Shaping a minibinder against a CENP-V/GFA domain

The surface covered by the binder was a patch of strands, short helices and loops on a CENP-V/GFA domain-containing protein from Betaproteobacteria. The binder was a helical miniprotein of 73 residues. Every structure and every shift in binding described here was computed by a model, and none was measured.

Target sequence: MSHKFEGGCAHIRTHSDHAPIDNHICHGAATQRVTGQASAQVAYFNHDELVVENIDLVERQPFDSEDPSNPLVFATCRTCNAPIMIGDKLGRIRGVIPALMGYDASFPSATYHANRGPAASGTAPDDGLPVHAGLRPDFVWPPEM

Starting binder: MSIYEKEMARYREKLEAVRKQKREALAKAPPSDKEEVRKIYQRKLDNAYINFELNVNNDALKERSQRRRRRKQ

Folding the sequences together gives this model.
Amino acid sequence: MSHKFEGGCAHIRTHSDHAPIDNHICHGAATQRVTGQASAQVAYFNHDELVVENIDLVERQPFDSEDPSNPLVFATCRTCNAPIMIGDKLGRIRGVIPALMGYDASFPSATYHANRGPAASGTAPDDGLPVHAGLRPDFVWPPEM
Amino acid sequence: MSIYEKEMARYREKLEAVRKQKREALAKAPPSDKEEVRKIYQRKLDNAYINFELNVNNDALKERSQRRRRRKQ
């Protein structure tokens, strides 16, 4: 009946009974463009572990508008324009940006900072979490297509 | 083999078929037509992804419903 994590909008619901397989604060330019923020939490699930009810109601665009080879997809509700999920054309993951995608404070906290290279401007993170130029070194993408 | 794994296999087969058709069409197309051929096949690849996403969701919802019914019996 209840799910461990739930989000979405009034038209499109997302939910999972599983913990995310990766959970970071993303400092990358693509995330900055889609969120309008300097950084945002991004969590990945195995593709089959995030269910999207009414997925036929999403609009899709590249997650990184400046890199068409990036297989990640940004999905929004076609009715209310709410952000819904991050898709993956390679079928490896489904992702969420919890603060923007309707998840409450019970969603697990990020464990590291991703995509913050040595040339990054602004104040360095001071929350005690590790910082990496890409994803964490021990992250393994789930099998692709 | 789970229903999800079957949908992944179907999607992989569809992508391989579309990519093969794309290569054959590009090999036959005059240079002036190649960009239109790429656009046609990109639409086919995009549609395959959309259908994969729909099918995976439908199977996940069916699997949950079937488990609830078996537990009640």
């Amino acid at each position: 009946m209840s799910h461990k994590f739930e989000g979405g909008c009034a038209h499109i619901r997302t939910h999972s009974d599983h913990a995310p397989i990766d959970n970071h604060i993303c400092h990358g330019a693509a995330t900055q463009r889609v969120t309008g923020q300097a950084s945002a939490q991004v969590a990945y699930f195995n593709h089959d572990e995030l269910v999207v009810e009414n997925i036929d109601l999403v609009e899709r665009q590249p997650f990184d508008s400046e890199d068409p080879s990036n297989p990640l997809v940004f999905a929004t509700c076609r009715t209310c324009n709410a952000p819904i999920m991050i898709g993956d054309k390679l079928g490896r993951i489904r992702g969420v940006i919890p603060a923007l995608m309707g998840y409450d404070a019970s969603f697990p906290s990020a464990t590291y900072h991703a995509n913050r290279g040595p040339a990054a401007s602004g104040t360095a993170p001071d929350d005690g979490l590790p910082v990496h130029a890409g994803l964490r070194p021990d992250f393994v993408w789930p099998p692709e297509m | 083999m789970s229903i999800y794994e079957k949908e992944m296999a179907r999607y992989r087969e569809k992508l391989e078929a579309v990519r093969k058709q794309k290569r054959e069409a590009l090999a036959k197309a005059p240079p002036s037509d190649k960009e239109e051929v790429r656009k046609i096949y990109q639409r086919k690849l995009d549609n395959a992804y959309i259908n994969f996403e729909l099918n995976v969701n439908n199977d996940a919802l069916k699997e949950r419903s079937q488990r609830r019914r078996r537990r009640k019996q």

The starting binder had no reliably predicted position on the target. It served as the initial working design, the best sequence so far, on which each step was made and against which it was judged.

The first step combined R12L in the binder's first helix with D46N, L54A and V56A in its second, and predicted affinity fell. Neither version docked convincingly, so no contact could explain the loss.

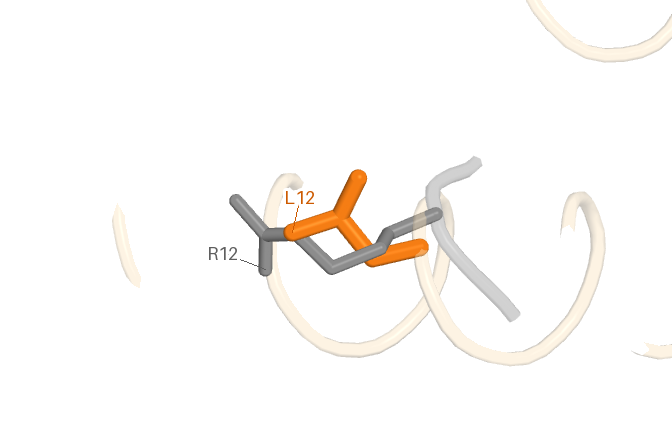
R12L in an overlay, with no target residue near enough to draw; close-ups show old side chains in gray, new ones in orange and target residues in blue. Here and below, any dashes link polar atoms that lie close in one sampled model; the text follows the consensus of the predictions, so the two can differ.

N57V, in the second helix, was inferior by the score. It replaced a hydrogen-bonding amide with a branched hydrocarbon, but the binder's placement stayed too uncertain to say why that mattered.

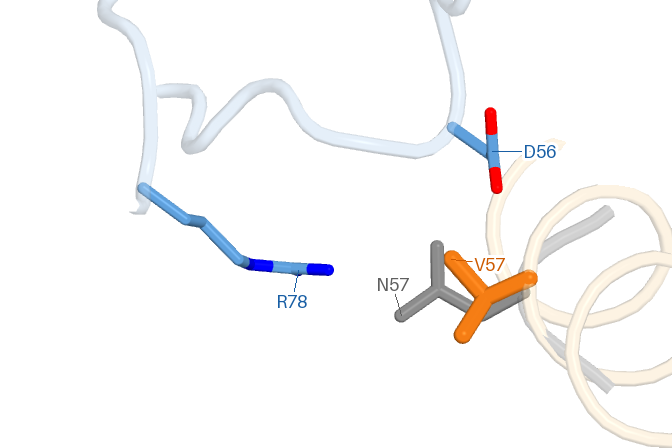
N57V in an overlay, with target D56 and R78.

With Y11F, the binder was less likely to bind, by the model. The first helix lost a hydroxyl group, and again there was no dependable interface to interpret. The starting sequence remained the working design.

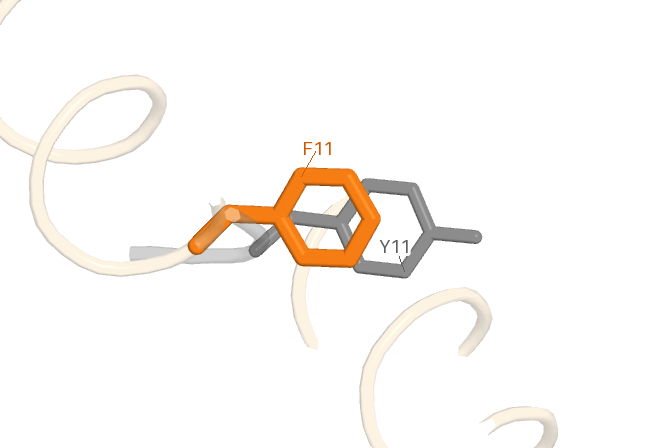
Y11F in an overlay, with no target residue near enough to draw.

The change L54K raised predicted affinity sharply. The binder now took up a defined position, with the new lysine on its second helix forming a salt bridge to target D56. A positive charge that could pair with this helical aspartate plausibly helped fix the orientation, as leucine could not. This became the working design.

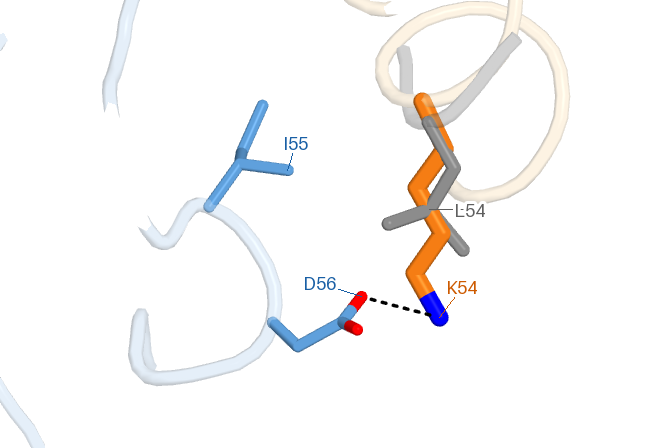
L54K with target I55 and D56.

The next step brought together L15F, I50K and E53R, and the result was far inferior by the score. Binder L15 had rested on the target's terminal M145, I50 had lain against target R60, and binder E53 had grazed a cluster including target R60 and R94. The variant lost its defined placement. Two new positive charges near those arginines may have been repelled, though the three changes could not be separated.

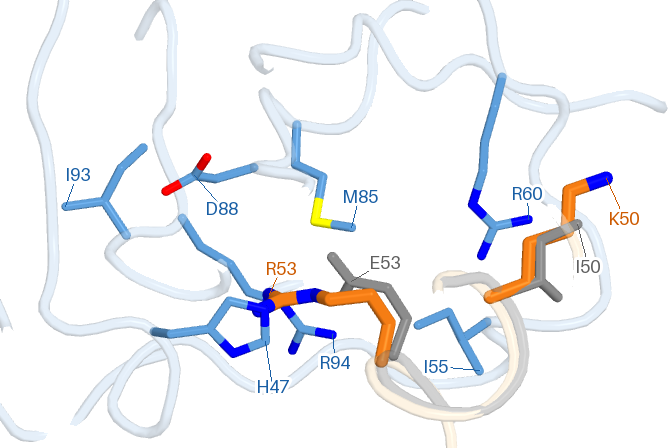
E53R and I50K in an overlay, with target H47, I55, R60 and R94 among the surrounding residues.

E53I alone made the binder much less likely to bind, by the model. The glutamate had only brushed target H47, I55, R60, M85, G87 and R94, yet without it the docking became unreliable. Such light contact hardly explained the loss, but an acid near two arginines could have supplied an attraction that isoleucine lacked. Binder E53 stayed.

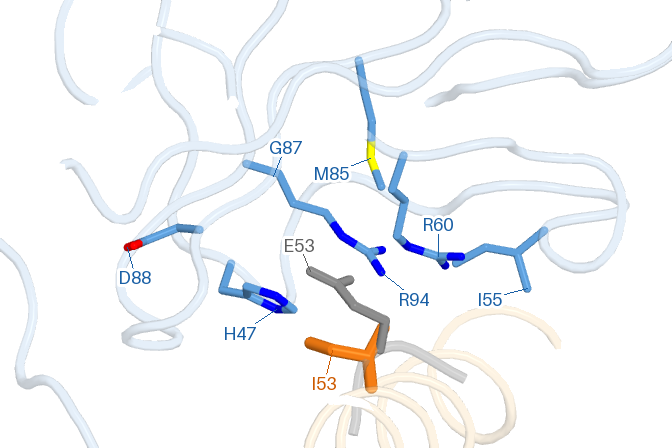
E53I in an overlay, with nearby target residues including I55, R60, M85 and R94.

Predicted affinity rose steeply when R19K, N57D, L61I and R68A were made together. Binder N57 had hydrogen-bonded to target R94 and to the backbone of target V52. Aspartate kept the backbone bond and formed a salt bridge with R94, while giving up contact with target I55. Binder residue 61 shifted its packing from target V51 to target E53, and neither K19 nor A68 held a steady contact. The new charge pair was an appealing explanation, although this step did not isolate it. All four changes were carried forward.

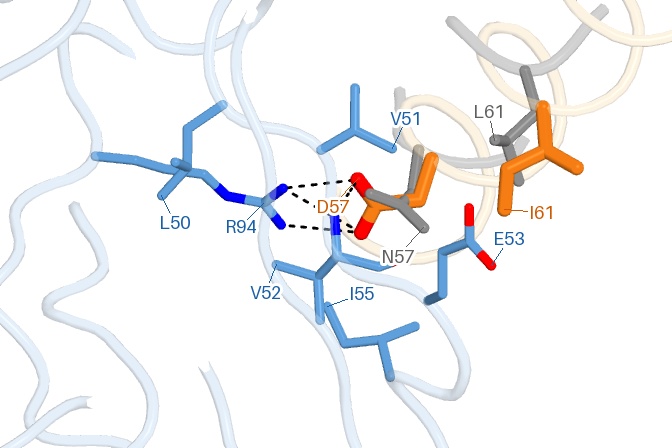
N57D and L61I with target V51, V52, E53, I55 and R94.

A60L was superior by the score and joined the working design. The binder's alanine had touched target V51. The longer leucine reached target D48, while neighbouring binder I61 picked up V51, suggesting that the added bulk let this end of the helix cover more surface.

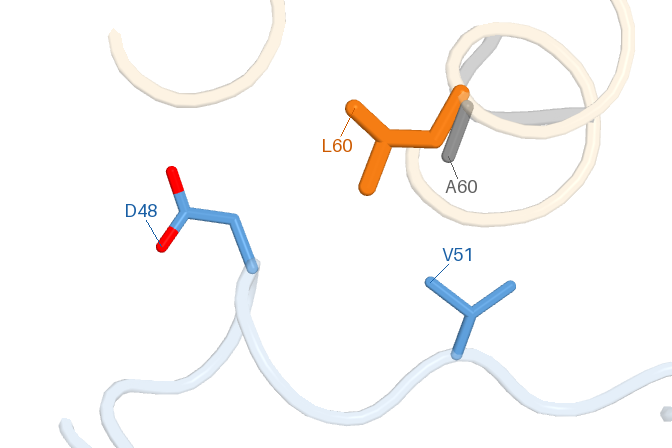
A60L with target D48 and V51.

After Y4F, Y49F and R67K, the binder was more likely to bind, by the model. The tyrosines at 4 and 49 had hydrogen-bonded to the backbone of target G91 and D88, respectively. Both bonds disappeared, but F4 still lay on target H47 and D48, and F49 on target R60, V73, D88 and K89. Residue 67 made no lasting contact in either form. The rings apparently mattered more than their hydroxyls, although the contacts did not account for the gain. The trio was kept.

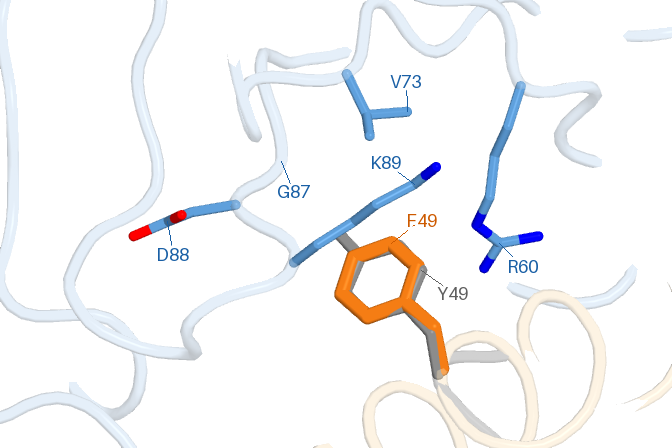
Y49F with target R60, V73, G87, D88 and K89.

V56F left predicted affinity essentially level. The binder's valine had scarcely reached target H47, whereas phenylalanine packed against both H47 and D48, and binder D57 gained contact with target I55. In exchange, binder F52 left target G91, L60 left target D48, and K54 lost its salt bridge to target D56. Gains and losses seemed to cancel, and valine was retained.

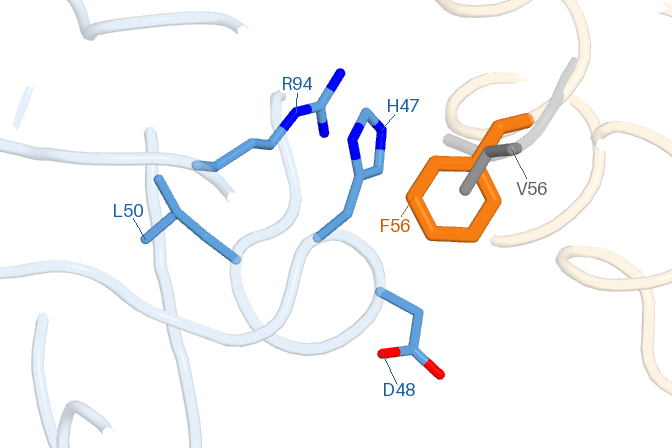
V56F with target H47, D48, L50 and R94.

A step combining M8A, Y11F and R64K proved inferior by the score. Binder M8 had spanned target G91, E144 and M145, but alanine reached only M145. F11 lacked the tyrosine's hydrogen bond to the backbone of target K89. K64 traded a hydrogen bond with target H15 for contacts with target M1 and H3 and a salt bridge to target D17. Binder F49 and F52 gained contact with M145, but L15 lost it, and F49 left target R60 and V73. The weakened hold on the target's loops may have outweighed the new contacts, and the set was dropped.

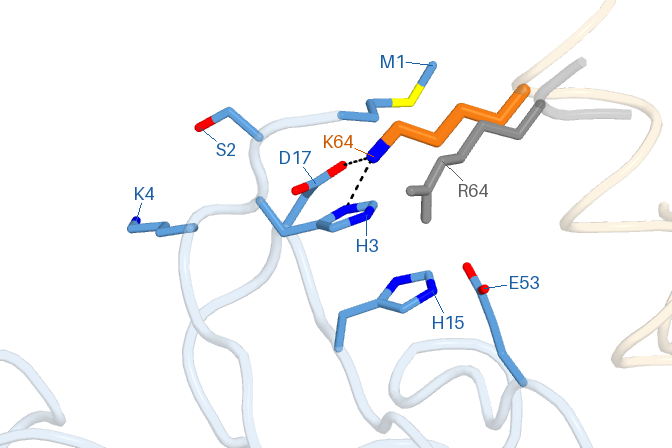
R64K with target residues including M1, H3, H15 and D17.

With L15Y, the binder was about as likely to bind as before, by the model. Tyrosine rested on target M145 as leucine had, while binder F49 and K54 lost packing against target V73 and D56, respectively. The larger side chain found no additional partner, and leucine stayed.

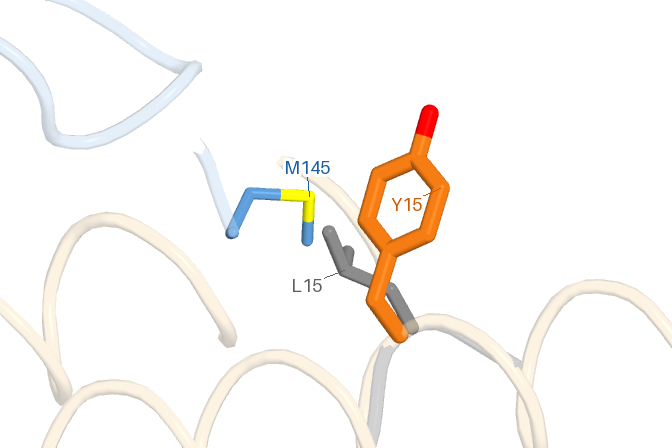
L15Y with target M145.

D46N lowered predicted affinity and was set aside. The binder's aspartate had only skimmed target K89, and asparagine made no stable contact. Because the two are nearly the same size, a lost attraction to the lysine's positive charge was the likeliest cause.

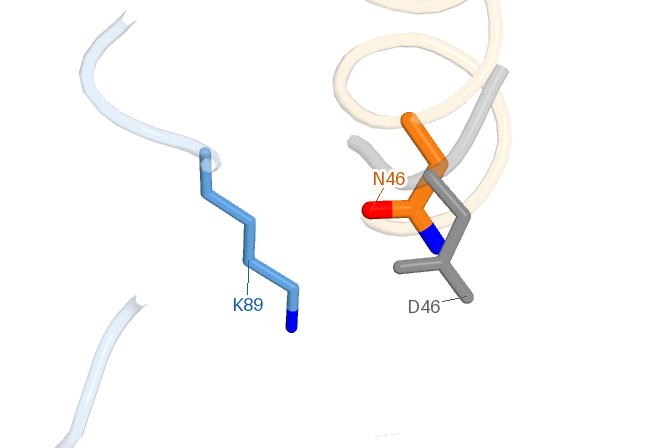
D46N with target K89.

M8L, E53D, D57N and A68K together made a binder far inferior by the score. Binder E53 had by now formed salt bridges with target R60 and R94. The shorter aspartate kept both and added hydrogen bonds to target H47 and R94, but no longer packed on target I55. N57 touched I55 yet reduced its own salt bridge with R94 to a hydrogen bond, and K68 met target M1. L8 only grazed target L90 and G91, and binder residues 8, 11 and 15 all lost M145, while I61 left target E53. Release of the target's tail and the lost charge at 57 could both have contributed. None of the four was kept.

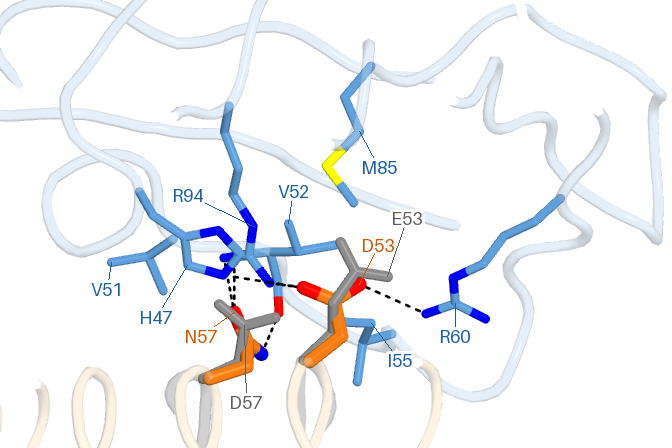
E53D and D57N with target residues including H47, V52, I55, R60 and R94.

R12H made no appreciable difference to predicted affinity. Both side chains lay against target M145, so this first-helix position seemed to offer packing surface with little need for a full positive charge. Arginine remained.

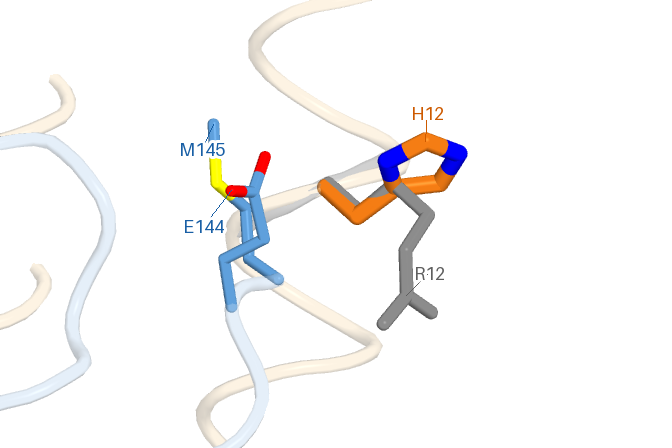
R12H with target E144 and M145.

The combination of Y11W, E53W and L60R left the binder far less likely to bind, by the model, and was discarded. With no trustworthy placement, it retained no assignable counterpart to the bond from binder Y11 to the target K89 backbone, the two salt bridges of binder E53, or the packing of L60 on target D48 and V51. Losing the acid at 53 fitted the earlier results with arginine and isoleucine, though the other changes may have shared the blame.

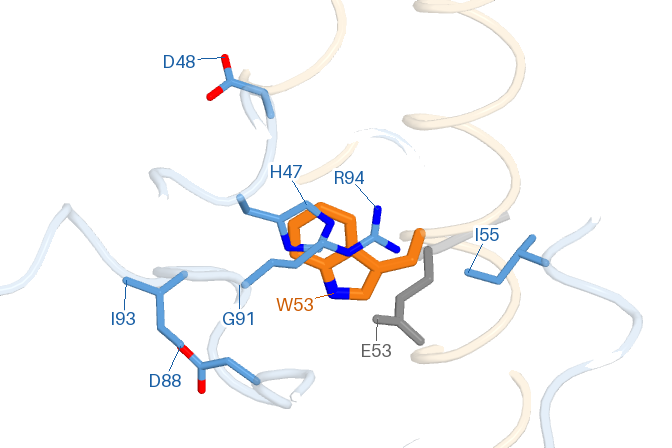
E53W in an overlay, with target residues including H47, I55, D88 and R94.

Predicted affinity fell with D57Q. Glutamine preserved the hydrogen bond to the target V52 backbone and touched target I55, but the salt bridge to target R94 vanished, and binder I61 lost target V51 and E53. This single change suggested that the site preferred a short, charged side chain to a longer, neutral one. Aspartate was retained.

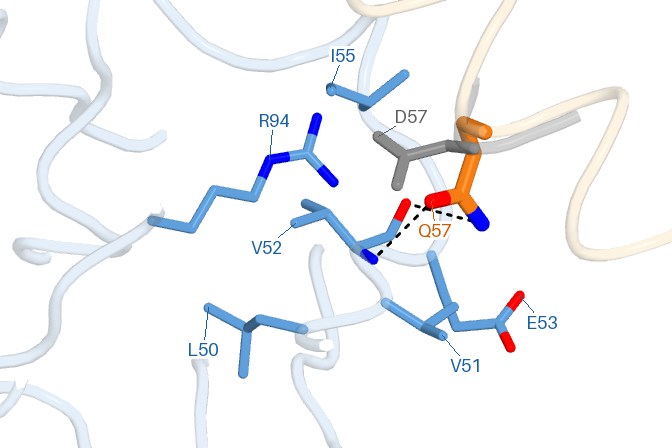
D57Q with target V51, V52, E53, I55 and R94.

The best design overall carried Y4F, R19K, Y49F, L54K, N57D, A60L, L61I, R67K and R68A. It was far superior to the start by the score, and its interface was predicted with confidence.

Final binder: MSIFEKEMARYREKLEAVKKQKREALAKAPPSDKEEVRKIYQRKLDNAFINFEKNVDNDLIKERSQKARRRKQ

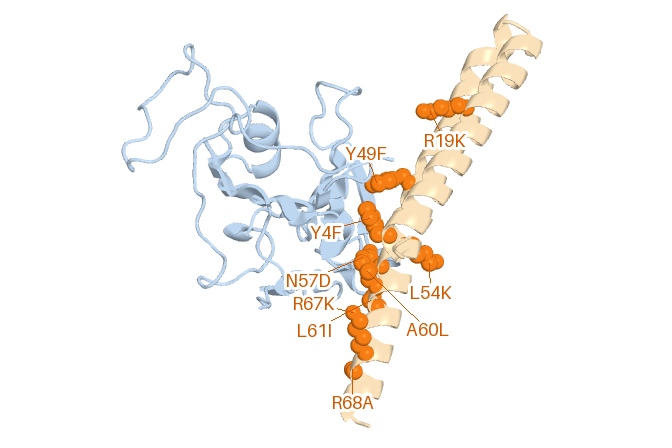
The final complex, with the target in pale blue, the binder in pale orange and side chains that differ from the start as orange spheres.

On this target, the predictions favored matched charges along the binder's second helix: glutamate at 53 facing target R60 and R94, aspartate at 57 joining R94 and the V52 backbone, lysine at 54 beside target D56, and aspartate at 46 near target K89. Around these they favored nonpolar packing, with phenylalanines at 4 and 49, I50 against target R60, F52 against target H47 and G91, and L60 and I61 over target V51. Binder R64 added a hydrogen bond to target H15. On the first helix, M8, Y11, R12 and L15 gathered around target M145, with Y11 also bonding to the target K89 backbone.

The model tolerated histidine at 12, tyrosine at 15 and phenylalanine at 56 without rewarding them. It disfavored neutral replacements for the acids at 46, 53 and 57 and, on the weaker evidence of combined changes, positive charges facing the target's arginines or side chains at 8 that reached less of its tail.